# Antibody Fv edits against Pcc1

The target is the archaeal transcription factor Pcc1.

Target sequence (residues cited without a prefix): MNSDAEIRIDTPNAGIICKSIGVEGKRSIPRTEVNIDCSDDNLTIRISASDINALRAAINSYMRWINLVMELLEMV

Starting Fv (heavy chain H:, light chain L:, each numbered sequentially): VH: QVQLQQSGAELSKPGASVKMSCKASGYNFTKSFLHWIKQRPGQGLEWIGYISPEYGLIEYNQNFKDKATLTADKSSSTAYMELSSLTSEDSAVYYCAREALRPLYWGQGTTLTVSS VL: DIQLTQSPSSLAVSAGDNVTMSCKSSQSLDEFHPFFQGLAWYQQKPGQSPKLLIYWTSIRASGVPDRFTGSGSGTDFTLTISRVQVEDLAIYYCHQGFYLTTFGGGTKLEIK

Modelled complex:
Amino acid sequence: MNSDAEIRIDTPNAGIICKSIGVEGKRSIPRTEVNIDCSDDNLTIRISASDINALRAAINSYMRWINLVMELLEMV
Amino acid sequence: QVQLQQSGAELSKPGASVKMSCKASGYNFTKSFLHWIKQRPGQGLEWIGYISPEYGLIEYNQNFKDKATLTADKSSSTAYMELSSLTSEDSAVYYCAREALRPLYWGQGTTLTVSS
Amino acid sequence: DIQLTQSPSSLAVSAGDNVTMSCKSSQSLDEFHPFFQGLAWYQQKPGQSPKLLIYWTSIRASGVPDRFTGSGSGTDFTLTISRVQVEDLAIYYCHQGFYLTTFGGGTKLEIK
């Protein structure tokens, strides 16, 4: 039974965040499938995982990665 | 300047609980994940878990999920770790560390001694 | 999850020697996003908290002498210390923070 989550972030930095976290051909997290939709002002991360522990780890990982991208952008 | 000031040394008895603190300054406490790490005397570094103060996101090393409880108080910029059902195996130095682009900035550590 | 295995567990050298120590991960870190590869090297001198030496595999932290060099990719990573000094006596730990957080078991460096 799959567990699903959606993370929606409104930010003017959506495009840069998406390019930083959405690398084609790279595996992100075991036992998950991830789709990232991006626009100028919004990104949506949709995660499907085989169990709740895998889903939690994936959510936490993406939030950590987004925080690091935002820290990098603040180093202008 | 980034500073992580940890609470003082603790002496506890087996079976008790202890709550130690990590007070942050010099960065946006709520926006960064904060980690806790254990090091027994003469042993290596063992990751306990992390917490996001802003979102309440918490992850534990499975070895610690029944031992450690992580919390944070955004108003005081302070993270806490409570250890329960203490044994001699819990005697160690415990570090808090801020996650950043340079992976971790460490506090000075809190020494816990559990003795009968 | 991701295990990091360091070798050797200890070594002893003379001041002025070059040393290399290894960190191997149980799975390729190239399978994750390259900018978030959290492989780092920490130095812990006796009685002190760990201090960051190298992050992002090869970038020296501020104030770290250029005799410390990090390199590697995939599953194999190395820390090289050229012209070892007496003050380099420490335990060196590798660390990944991409998926959960893992430390290697450490390499103890002693100076004869």
């Amino acid at each position: 039974m799959n567990s699903d989550a959606e993370i929606r972030i409104d930010t003017p930095n959506a495009g840069i965040i998406c390019k930083s976290i959405g690398v084609e051909g790279k595996r992100s997290i075991p036992r998950t499938e991830v789709n990232i939709d991006c626009s100028d002002d919004n990104l949506t991360i949709r995660i499907s995982a085989s169990d709740i522990n895998a889903l939690r780890a994936a959510i936490n990982s993406y939030m950590r990665w987004i925080n690091l991208v935002m820290e990098l952008l603040e180093m202008v | 300047q980034v500073q992580l000031q940890q609470s003082g040394a603790e002496l506890s008895k087996p079976g008790a609980s202890v709550k130690m603190s990590c007070k942050a300054s010099g960065y946006n406490f709520t926006k960064s994940f904060l980690h806790w790490i254990k090091q027994r005397p003469g042993q290596g570094l063992e990751w306990i878990g992390y917490i996001s103060p802003e979102y309440g996101l918490i992850e534990y090393n499975q070895n610690f999920k029944d031992k450690a409880t992580l919390t944070a108080d955004k108003s005081s910029s302070t993270a806490y770790m409570e250890l329960s059902s203490l044994t001699s195996e819990d005697s160690a130095v415990y570090y808090c560390a801020r996650e950043a682009l340079r992976p971790l900035y460490w506090g000075q550590g809190t020494t816990l001694t559990v003795s009968s | 999850d991701i295990q990091l295995t360091q070798s050797p567990s200890s070594l002893a050298v003379s001041a002025g020697d070059n040393v290399t120590m290894s960190c191997k991960s149980s799975q390729s870190l190239d399978e994750f996003h390259p900018f978030f590869q959290g492989l780092a090297w920490y130095q812990q001198k006796p009685g002190q908290s760990p201090k960051l030496l190298i992050y992002w595999t090869s970038i020296r932290a501020s104030g770290v002498p250029d005799r410390f060099t990090g390199s590697g990719s995939g599953t194999d990573f190395t820390l090289t210390i050229s012209r070892v000094q007496v003050e380099d006596l420490a335990i060196y730990y590798c660390h990944q923070g991409f998926y959960l957080t893992t430390f290697g078991g450490g390499t103890k460096l002693e100076i004869k």

All structures here are generated by modelling, and the effects on binding are predicted from them, not measured.

## 1. Edits at H:55, H:59 and L:36

The mutant carries aspartate in place of H:Tyr55, arginine in place of H:Glu59 and leucine in place of L:Phe36. The predicted effect is strongly negative, and the starting design remains the template.

In the template, H:Glu59 of CDR-H2 forms a salt bridge with Arg56 and a hydrogen bond with Asn60, so an arginine there could repel its former partner. H:Tyr55 rests on Met63, and L:Phe36 of CDR-L1 covers Ser20, Ile21, Trp65 and Val69. The mutant yields no reliable pose, leaving its own contacts unknown.

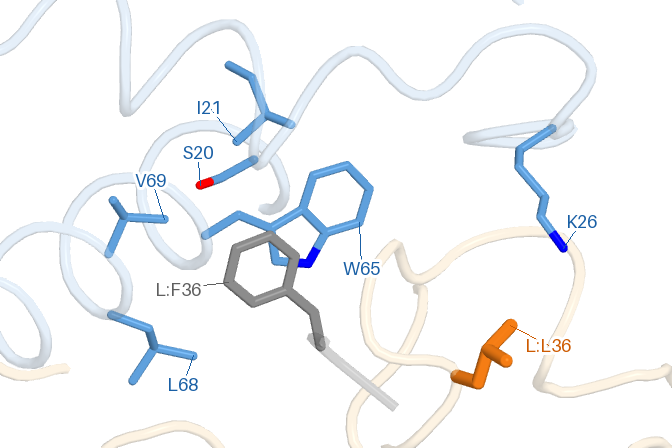
Leucine (orange) in place of L:Phe36 (gray), overlaid on the template's pose with target residues in blue, including Ile21, Trp65 and Val69. These views use one predicted model apiece and draw its polar contacts as dashes; only those that persist from model to model count as bonds in the text.

## 2. Edits at H:99, H:100 and L:100

Arginine in place of H:Glu99, proline in place of H:Ala100 and arginine in place of L:Leu100 are predicted to be severely damaging. None is kept.

H:Glu99 of CDR-H3 pairs with Arg64, which L:Leu100 grazes, while H:Ala100 sits at the edge of Leu68 and Glu71. No dependable complex emerges, plausibly because the salt bridge is removed and positive charge crowds Arg64.

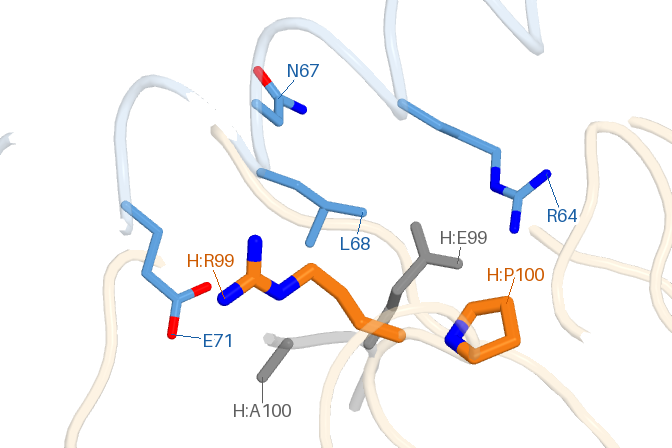
Arginine at H:99 and proline at H:100, overlaid on the template's pose near Arg64, Leu68 and Glu71.

## 3. Edits at H:33, H:57 and L:36

With tyrosine in place of both H:Phe33 and H:Leu57, and serine in place of L:Phe36, the mutant is computed to be unfavorable and is set aside.

The ring at H:33, in CDR-H1, shifts from Met63 and Arg64 to Arg64 and Asn67, while H:Tyr57 retains the leucine's contact with Met63. L:Ser36 makes no lasting contact, and exposing the nonpolar patch around Trp65 and Val69 is a likely cost. Neighbors add some packing, but H:Tyr50 loses Asn60 and H:Leu101 no longer lies against Glu71.

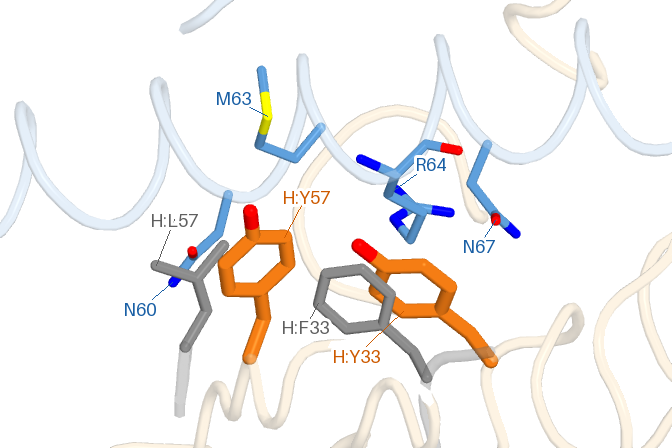
Tyrosines at H:33 and H:57 with Asn60, Met63, Arg64 and Asn67.

## 4. Edits at H:33, H:58, H:59 and L:34

This mutant combines isoleucine in place of H:Phe33, tyrosine in place of H:Ile58, proline in place of H:Glu59 and glycine in place of L:Pro34. It is computed to be highly unfavorable, so the template stands.

The model cannot place it with confidence. Proline cannot reproduce the glutamate's bonds to Arg56 and Asn60, and it may distort the adjacent H:58 backbone, which also bonds to Asn60. Isoleucine lacks the flat face that H:Phe33 presents to Met63 and Arg64. L:Pro34 has no stable contact to lose.

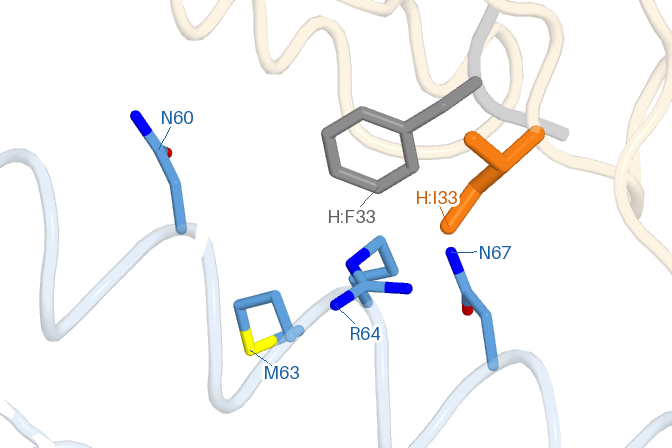
Isoleucine at H:33 with Asn60, Met63, Arg64 and Asn67.

## 5. Edits at H:57, H:99, H:101 and L:31

The edits are phenylalanine in place of H:Leu57, valine in place of H:Glu99, proline in place of H:Leu101 and isoleucine in place of L:Glu31. Their predicted effect is sharply negative, and they are dropped.

In the template, H:Leu101 lies against Leu68, Glu71 and Leu72, with a backbone hydrogen bond to Glu71, whereas L:Glu31 only brushes Lys26 and Arg27. No credible pose is found. As in mutant 2, Arg64 loses its acidic partner, which suggests a shared cause without isolating it.

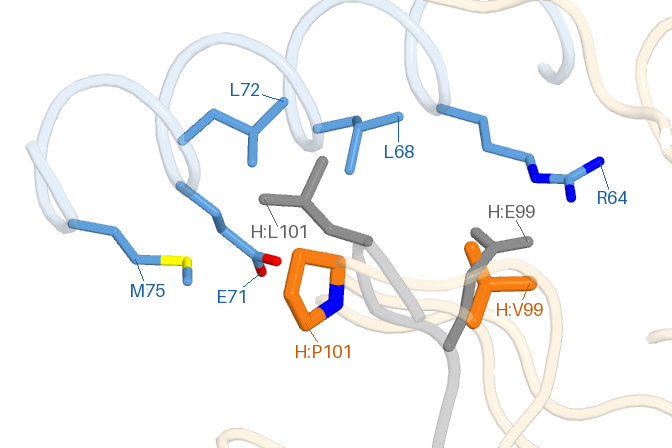
Proline at H:101 and valine at H:99 with Arg64, Leu68, Glu71 and Leu72.

## 6. Edits at H:98, L:34, L:98 and L:99

Glycine in place of H:Arg98, methionine in place of L:Pro34, and isoleucine in place of both L:Phe98 and L:Tyr99 are predicted to be damaging. The template is unchanged.

In CDR-L3, L:Ile98 stays against Trp65, but its backbone hydrogen bond moves there from Arg64. L:Ile99 gives up the tyrosine's packing on Ile29, Pro30 and Ala57 and only skims Trp65. H:Gly98 loses a faint contact with Glu71. Against these losses, L:Met34 gains a backbone bond to Ser20 and packs on Trp65, and H:Tyr55 engages Asn67. The contacts alone do not settle the cause.

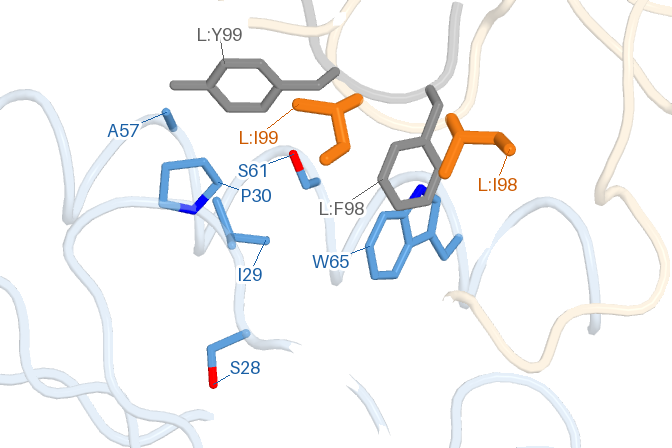
Isoleucines at L:98 and L:99 with Ile29, Pro30, Ala57 and Trp65.

## 7. Edits at H:57, H:101 and L:32

For lysine in place of H:Leu57, tyrosine in place of H:Leu101 and asparagine in place of L:Phe32, the predicted effect is strongly negative. The mutant is discarded.

Its pose is too uncertain to read. Lysine brings a charge toward nonpolar Met63, and tyrosine may be too bulky for the site beside Leu68 and Leu72. L:Phe32 has only a light hold on the Lys26–Ser28 loop in the template.

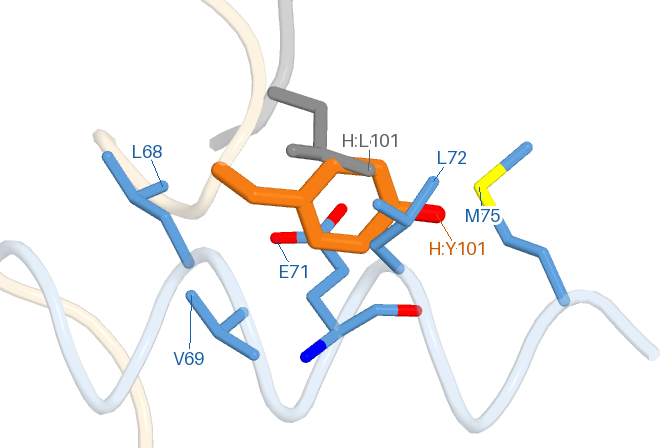
Tyrosine at H:101, overlaid on the template's pose near Leu68, Glu71 and Leu72.

## 8. Edits at H:55, L:32 and L:36

Serine in place of H:Tyr55, methionine in place of L:Phe32 and leucine in place of L:Phe36 are predicted to be tolerated, with essentially no change. The template is retained.

H:Ser55 leaves Met63, and L:Met32 touches the Lys26–Ser28 loop as lightly as its predecessor. L:Leu36 releases Ser20 and Ile21 but keeps Trp65 and Val69, which the serine of mutant 3 does not. A medium-sized hydrophobic residue therefore appears sufficient here, pointing to the heavy-chain edits as the likelier problem in mutant 1.

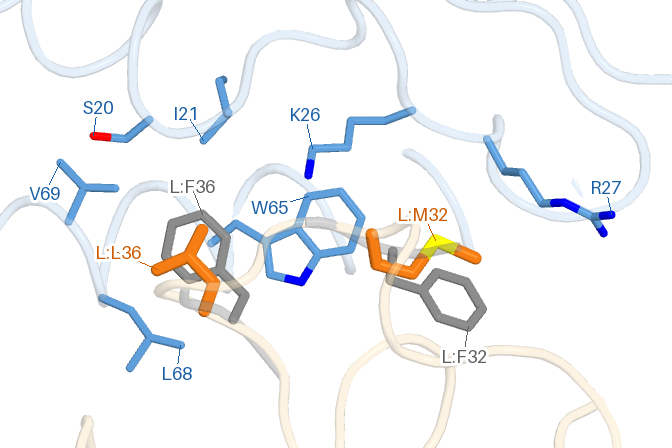
Methionine at L:32 and leucine at L:36 with Lys26, Arg27, Trp65 and Val69.

## 9. Edits at H:58, H:99 and L:30

The mutant has tyrosine in place of H:Ile58, tryptophan in place of H:Glu99 and glutamate in place of L:Asp30. It is computed to be very unfavorable and is not carried forward.

No trustworthy pose results. The L:30 edit is conservative and lies outside the stable contacts. Tryptophan, however, removes the charge facing Arg64 and adds considerable bulk. Tyrosine at H:58, whose backbone bonds to Asn60 in the template, also appears in mutant 4 and may contribute.

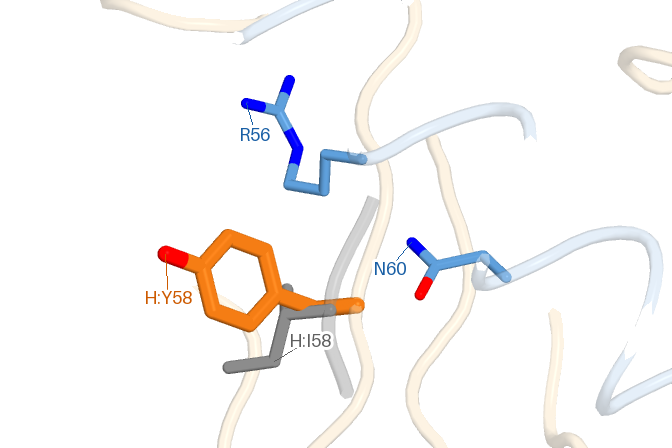
Tyrosine at H:58 with Arg56 and Asn60.

## 10. Edits at H:33, H:57, L:34 and L:101

Here the edits are isoleucine in place of H:Phe33, glycine in place of H:Leu57, threonine in place of L:Pro34 and arginine in place of L:Thr101. The set is predicted to be severely damaging, and the template holds.

The modelled complex is unreliable. The heavy-chain edits both shrink side chains that cover Met63, and the arginine introduces like charge where L:Thr101 grazes Arg64. Either effect could explain the result.

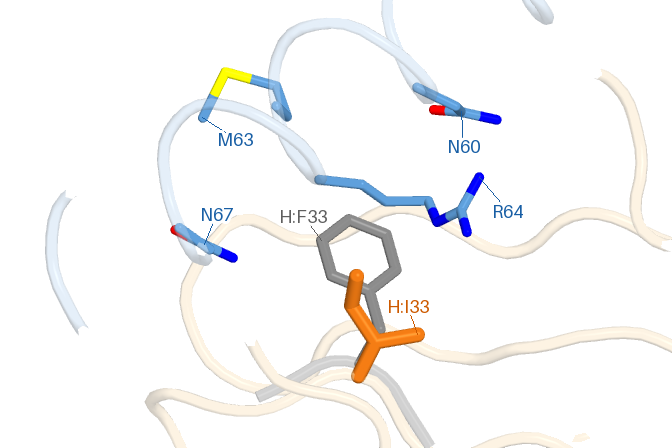
Isoleucine at H:33, overlaid on the template's pose near Met63 and Arg64.

## 11. Edits at H:101, L:33 and L:98

Proline in place of both H:Leu101 and L:His33, with tyrosine in place of L:Phe98, is predicted to be advantageous. This mutant becomes the template.

H:Pro101 forfeits the backbone bond to Glu71 but extends the packing on Leu68, Glu71 and Leu72 to Met75. Its compact, nonpolar ring appears to suit this helix face, so proline alone is unlikely to explain mutant 5. L:Pro33 trades Val23 for Ile21 and Trp65. L:Tyr98 keeps the backbone bond to Arg64 and replaces packing on Trp65 with a backbone bond to it. H:Glu99 also gains packing on Leu68. The benefit cannot be assigned to any single edit.

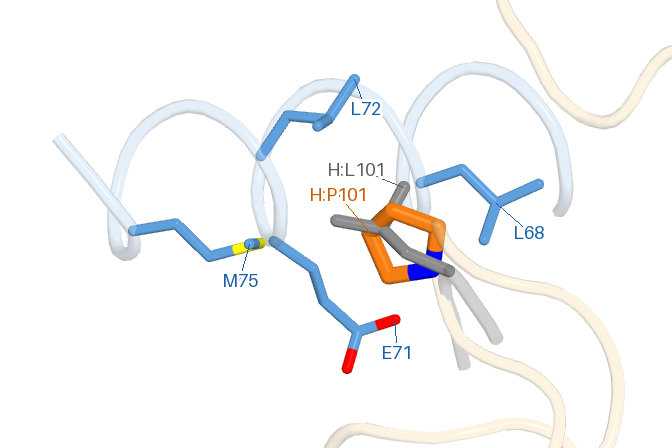
Proline at H:101 with Leu68, Glu71, Leu72 and Met75.

## 12. Edits at L:32, L:97, L:98 and L:99

The mutant introduces glutamine in place of L:Phe32, tyrosine in place of L:Gly97, glutamate in place of L:Tyr98 and tryptophan in place of L:Tyr99. The predicted effect is negative, and mutant 11 remains the template.

L:Phe32 packs on Ser28 and Trp65 in this template, whereas glutamine just reaches Arg27. L:Glu98 gains a salt bridge with Arg27 and keeps its backbone bond to Arg64, but loses the one to Trp65. L:Tyr97 preserves the backbone bond to Arg64, and L:Trp99 still covers Ile29, Pro30 and Ala57. The new charge pair may not compensate for the reduced contact with Trp65.

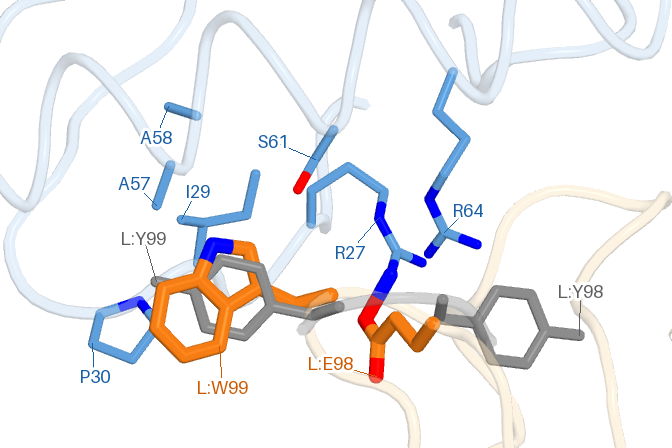
Tryptophan at L:99 and glutamate at L:98 with Arg27, Ile29, Pro30, Ala57 and Arg64.

## 13. Edits at H:32, H:50, L:37 and L:98

Valine in place of H:Ser32, methionine in place of H:Tyr50, serine in place of L:Gln37 and leucine in place of L:Tyr98 are computed to be highly unfavorable. All are dropped.

Valine lacks a hydroxyl and loses the serine's hydrogen bond to Glu71. H:Met50 keeps Arg64 but not Asn60, and L:Ser37 falls short of Leu68. L:Leu98 retains its backbone bond to Trp65 but loses that to Arg64, although L:Leu100 gains one. The cost probably accumulates along this target helix.

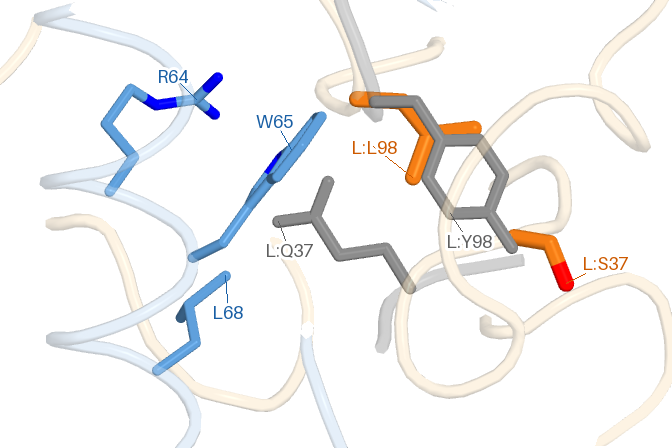
Leucine at L:98 and serine at L:37 with Arg64, Trp65 and Leu68.

## 14. Edits at H:55, H:101 and L:100

With lysine in place of H:Tyr55, glutamate in place of H:Pro101 and isoleucine in place of L:Leu100, the predicted effect is strongly negative. The template does not change.

H:Glu101 still meets Leu72 and Met75, but it loses Leu68 and sits close to the like-charged Glu71, making repulsion a probable cause. H:Lys55 scarcely reaches Met63, although mutant 8 tolerates losing that contact. L:Ile100 loses a marginal contact with Ala57, and L:Phe32 leaves Trp65.

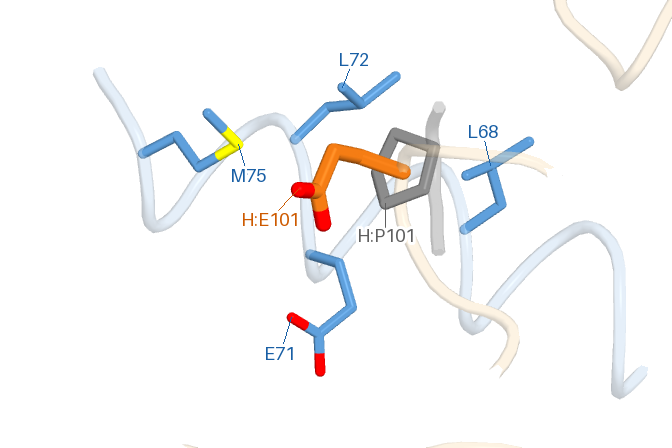
Glutamate at H:101 with Leu68, Glu71, Leu72 and Met75.

## 15. Edits at H:58, H:100, L:31 and L:99

The edits are threonine in place of H:Ile58, serine in place of H:Ala100, asparagine in place of L:Glu31 and leucine in place of L:Tyr99. The combination is computed to be favorable and becomes the template.

H:Thr58 preserves the backbone bond to Asn60, and H:Ser100 remains peripheral. L:Asn31 turns a glancing contact with Ser28 into a backbone bond and packs on Lys26, while L:Gln27 loses its bond to Ser28. L:Leu99 leaves Ile29, Pro30 and Ala57 to pack on Trp65 and bond to Arg64 through its backbone. The isoleucine of mutant 6 leaves the same patch without these gains, so the new contacts may be what matters. L:Pro33 loses Trp65, and no edit is tested alone.

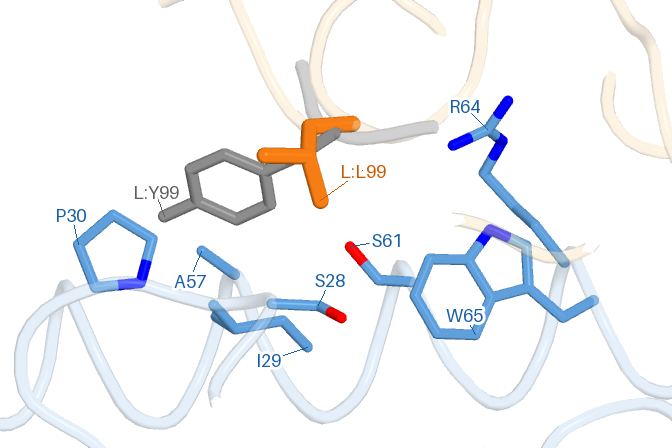
Leucine at L:99 with Ile29, Pro30, Ala57, Arg64 and Trp65.

## Final design and target preferences

Mutant 15, which carries the edits of mutant 11, is the best design overall. It is predicted to bind better than the start, and its modelled interface is moderately confident.

Final Fv: VH: QVQLQQSGAELSKPGASVKMSCKASGYNFTKSFLHWIKQRPGQGLEWIGYISPEYGLTEYNQNFKDKATLTADKSSSTAYMELSSLTSEDSAVYYCARESPRPLYWGQGTTLTVSS VL: DIQLTQSPSSLAVSAGDNVTMSCKSSQSLDNFPPFFQGLAWYQQKPGQSPKLLIYWTSIRASGVPDRFTGSGSGTDFTLTISRVQVEDLAIYYCHQGYLLTTFGGGTKLEIK

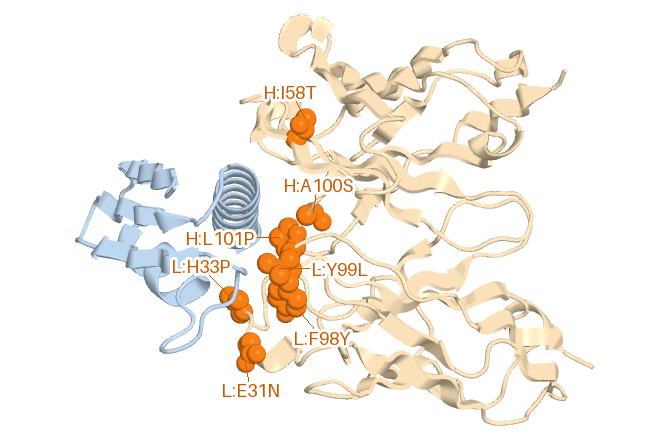
The final complex, with the target in pale blue, the binder in pale orange and side chains that differ from the start as orange spheres.

Because every mutant combines edits, preferences at single positions are inferences. The predictions favor acidic residues at H:59 and H:99, facing Arg56 and Arg64. Every mutant that replaces either one lacks a reliable pose. Around them, the models favor aromatic rings at H:33 and H:50 against the Asn60–Arg64 stretch, and backbone hydrogen bonds from H:58 to Asn60 and from L:97–L:99 to Arg64 and Trp65.

The nonpolar surface is best served by a compact hydrophobic residue such as proline at H:101, against Leu68, Leu72 and Met75. Phenylalanine or leucine suits L:36, over Trp65 and Val69, with L:Phe32 and L:Leu99 adding cover on Trp65. Nearby Glu71 takes a salt bridge from H:Arg98 in the final model.

The predictions disfavor positive charge near Arg56 or Arg64, negative charge beside Glu71, loss of cover on Trp65, and probably bulky rings at H:58 or H:101.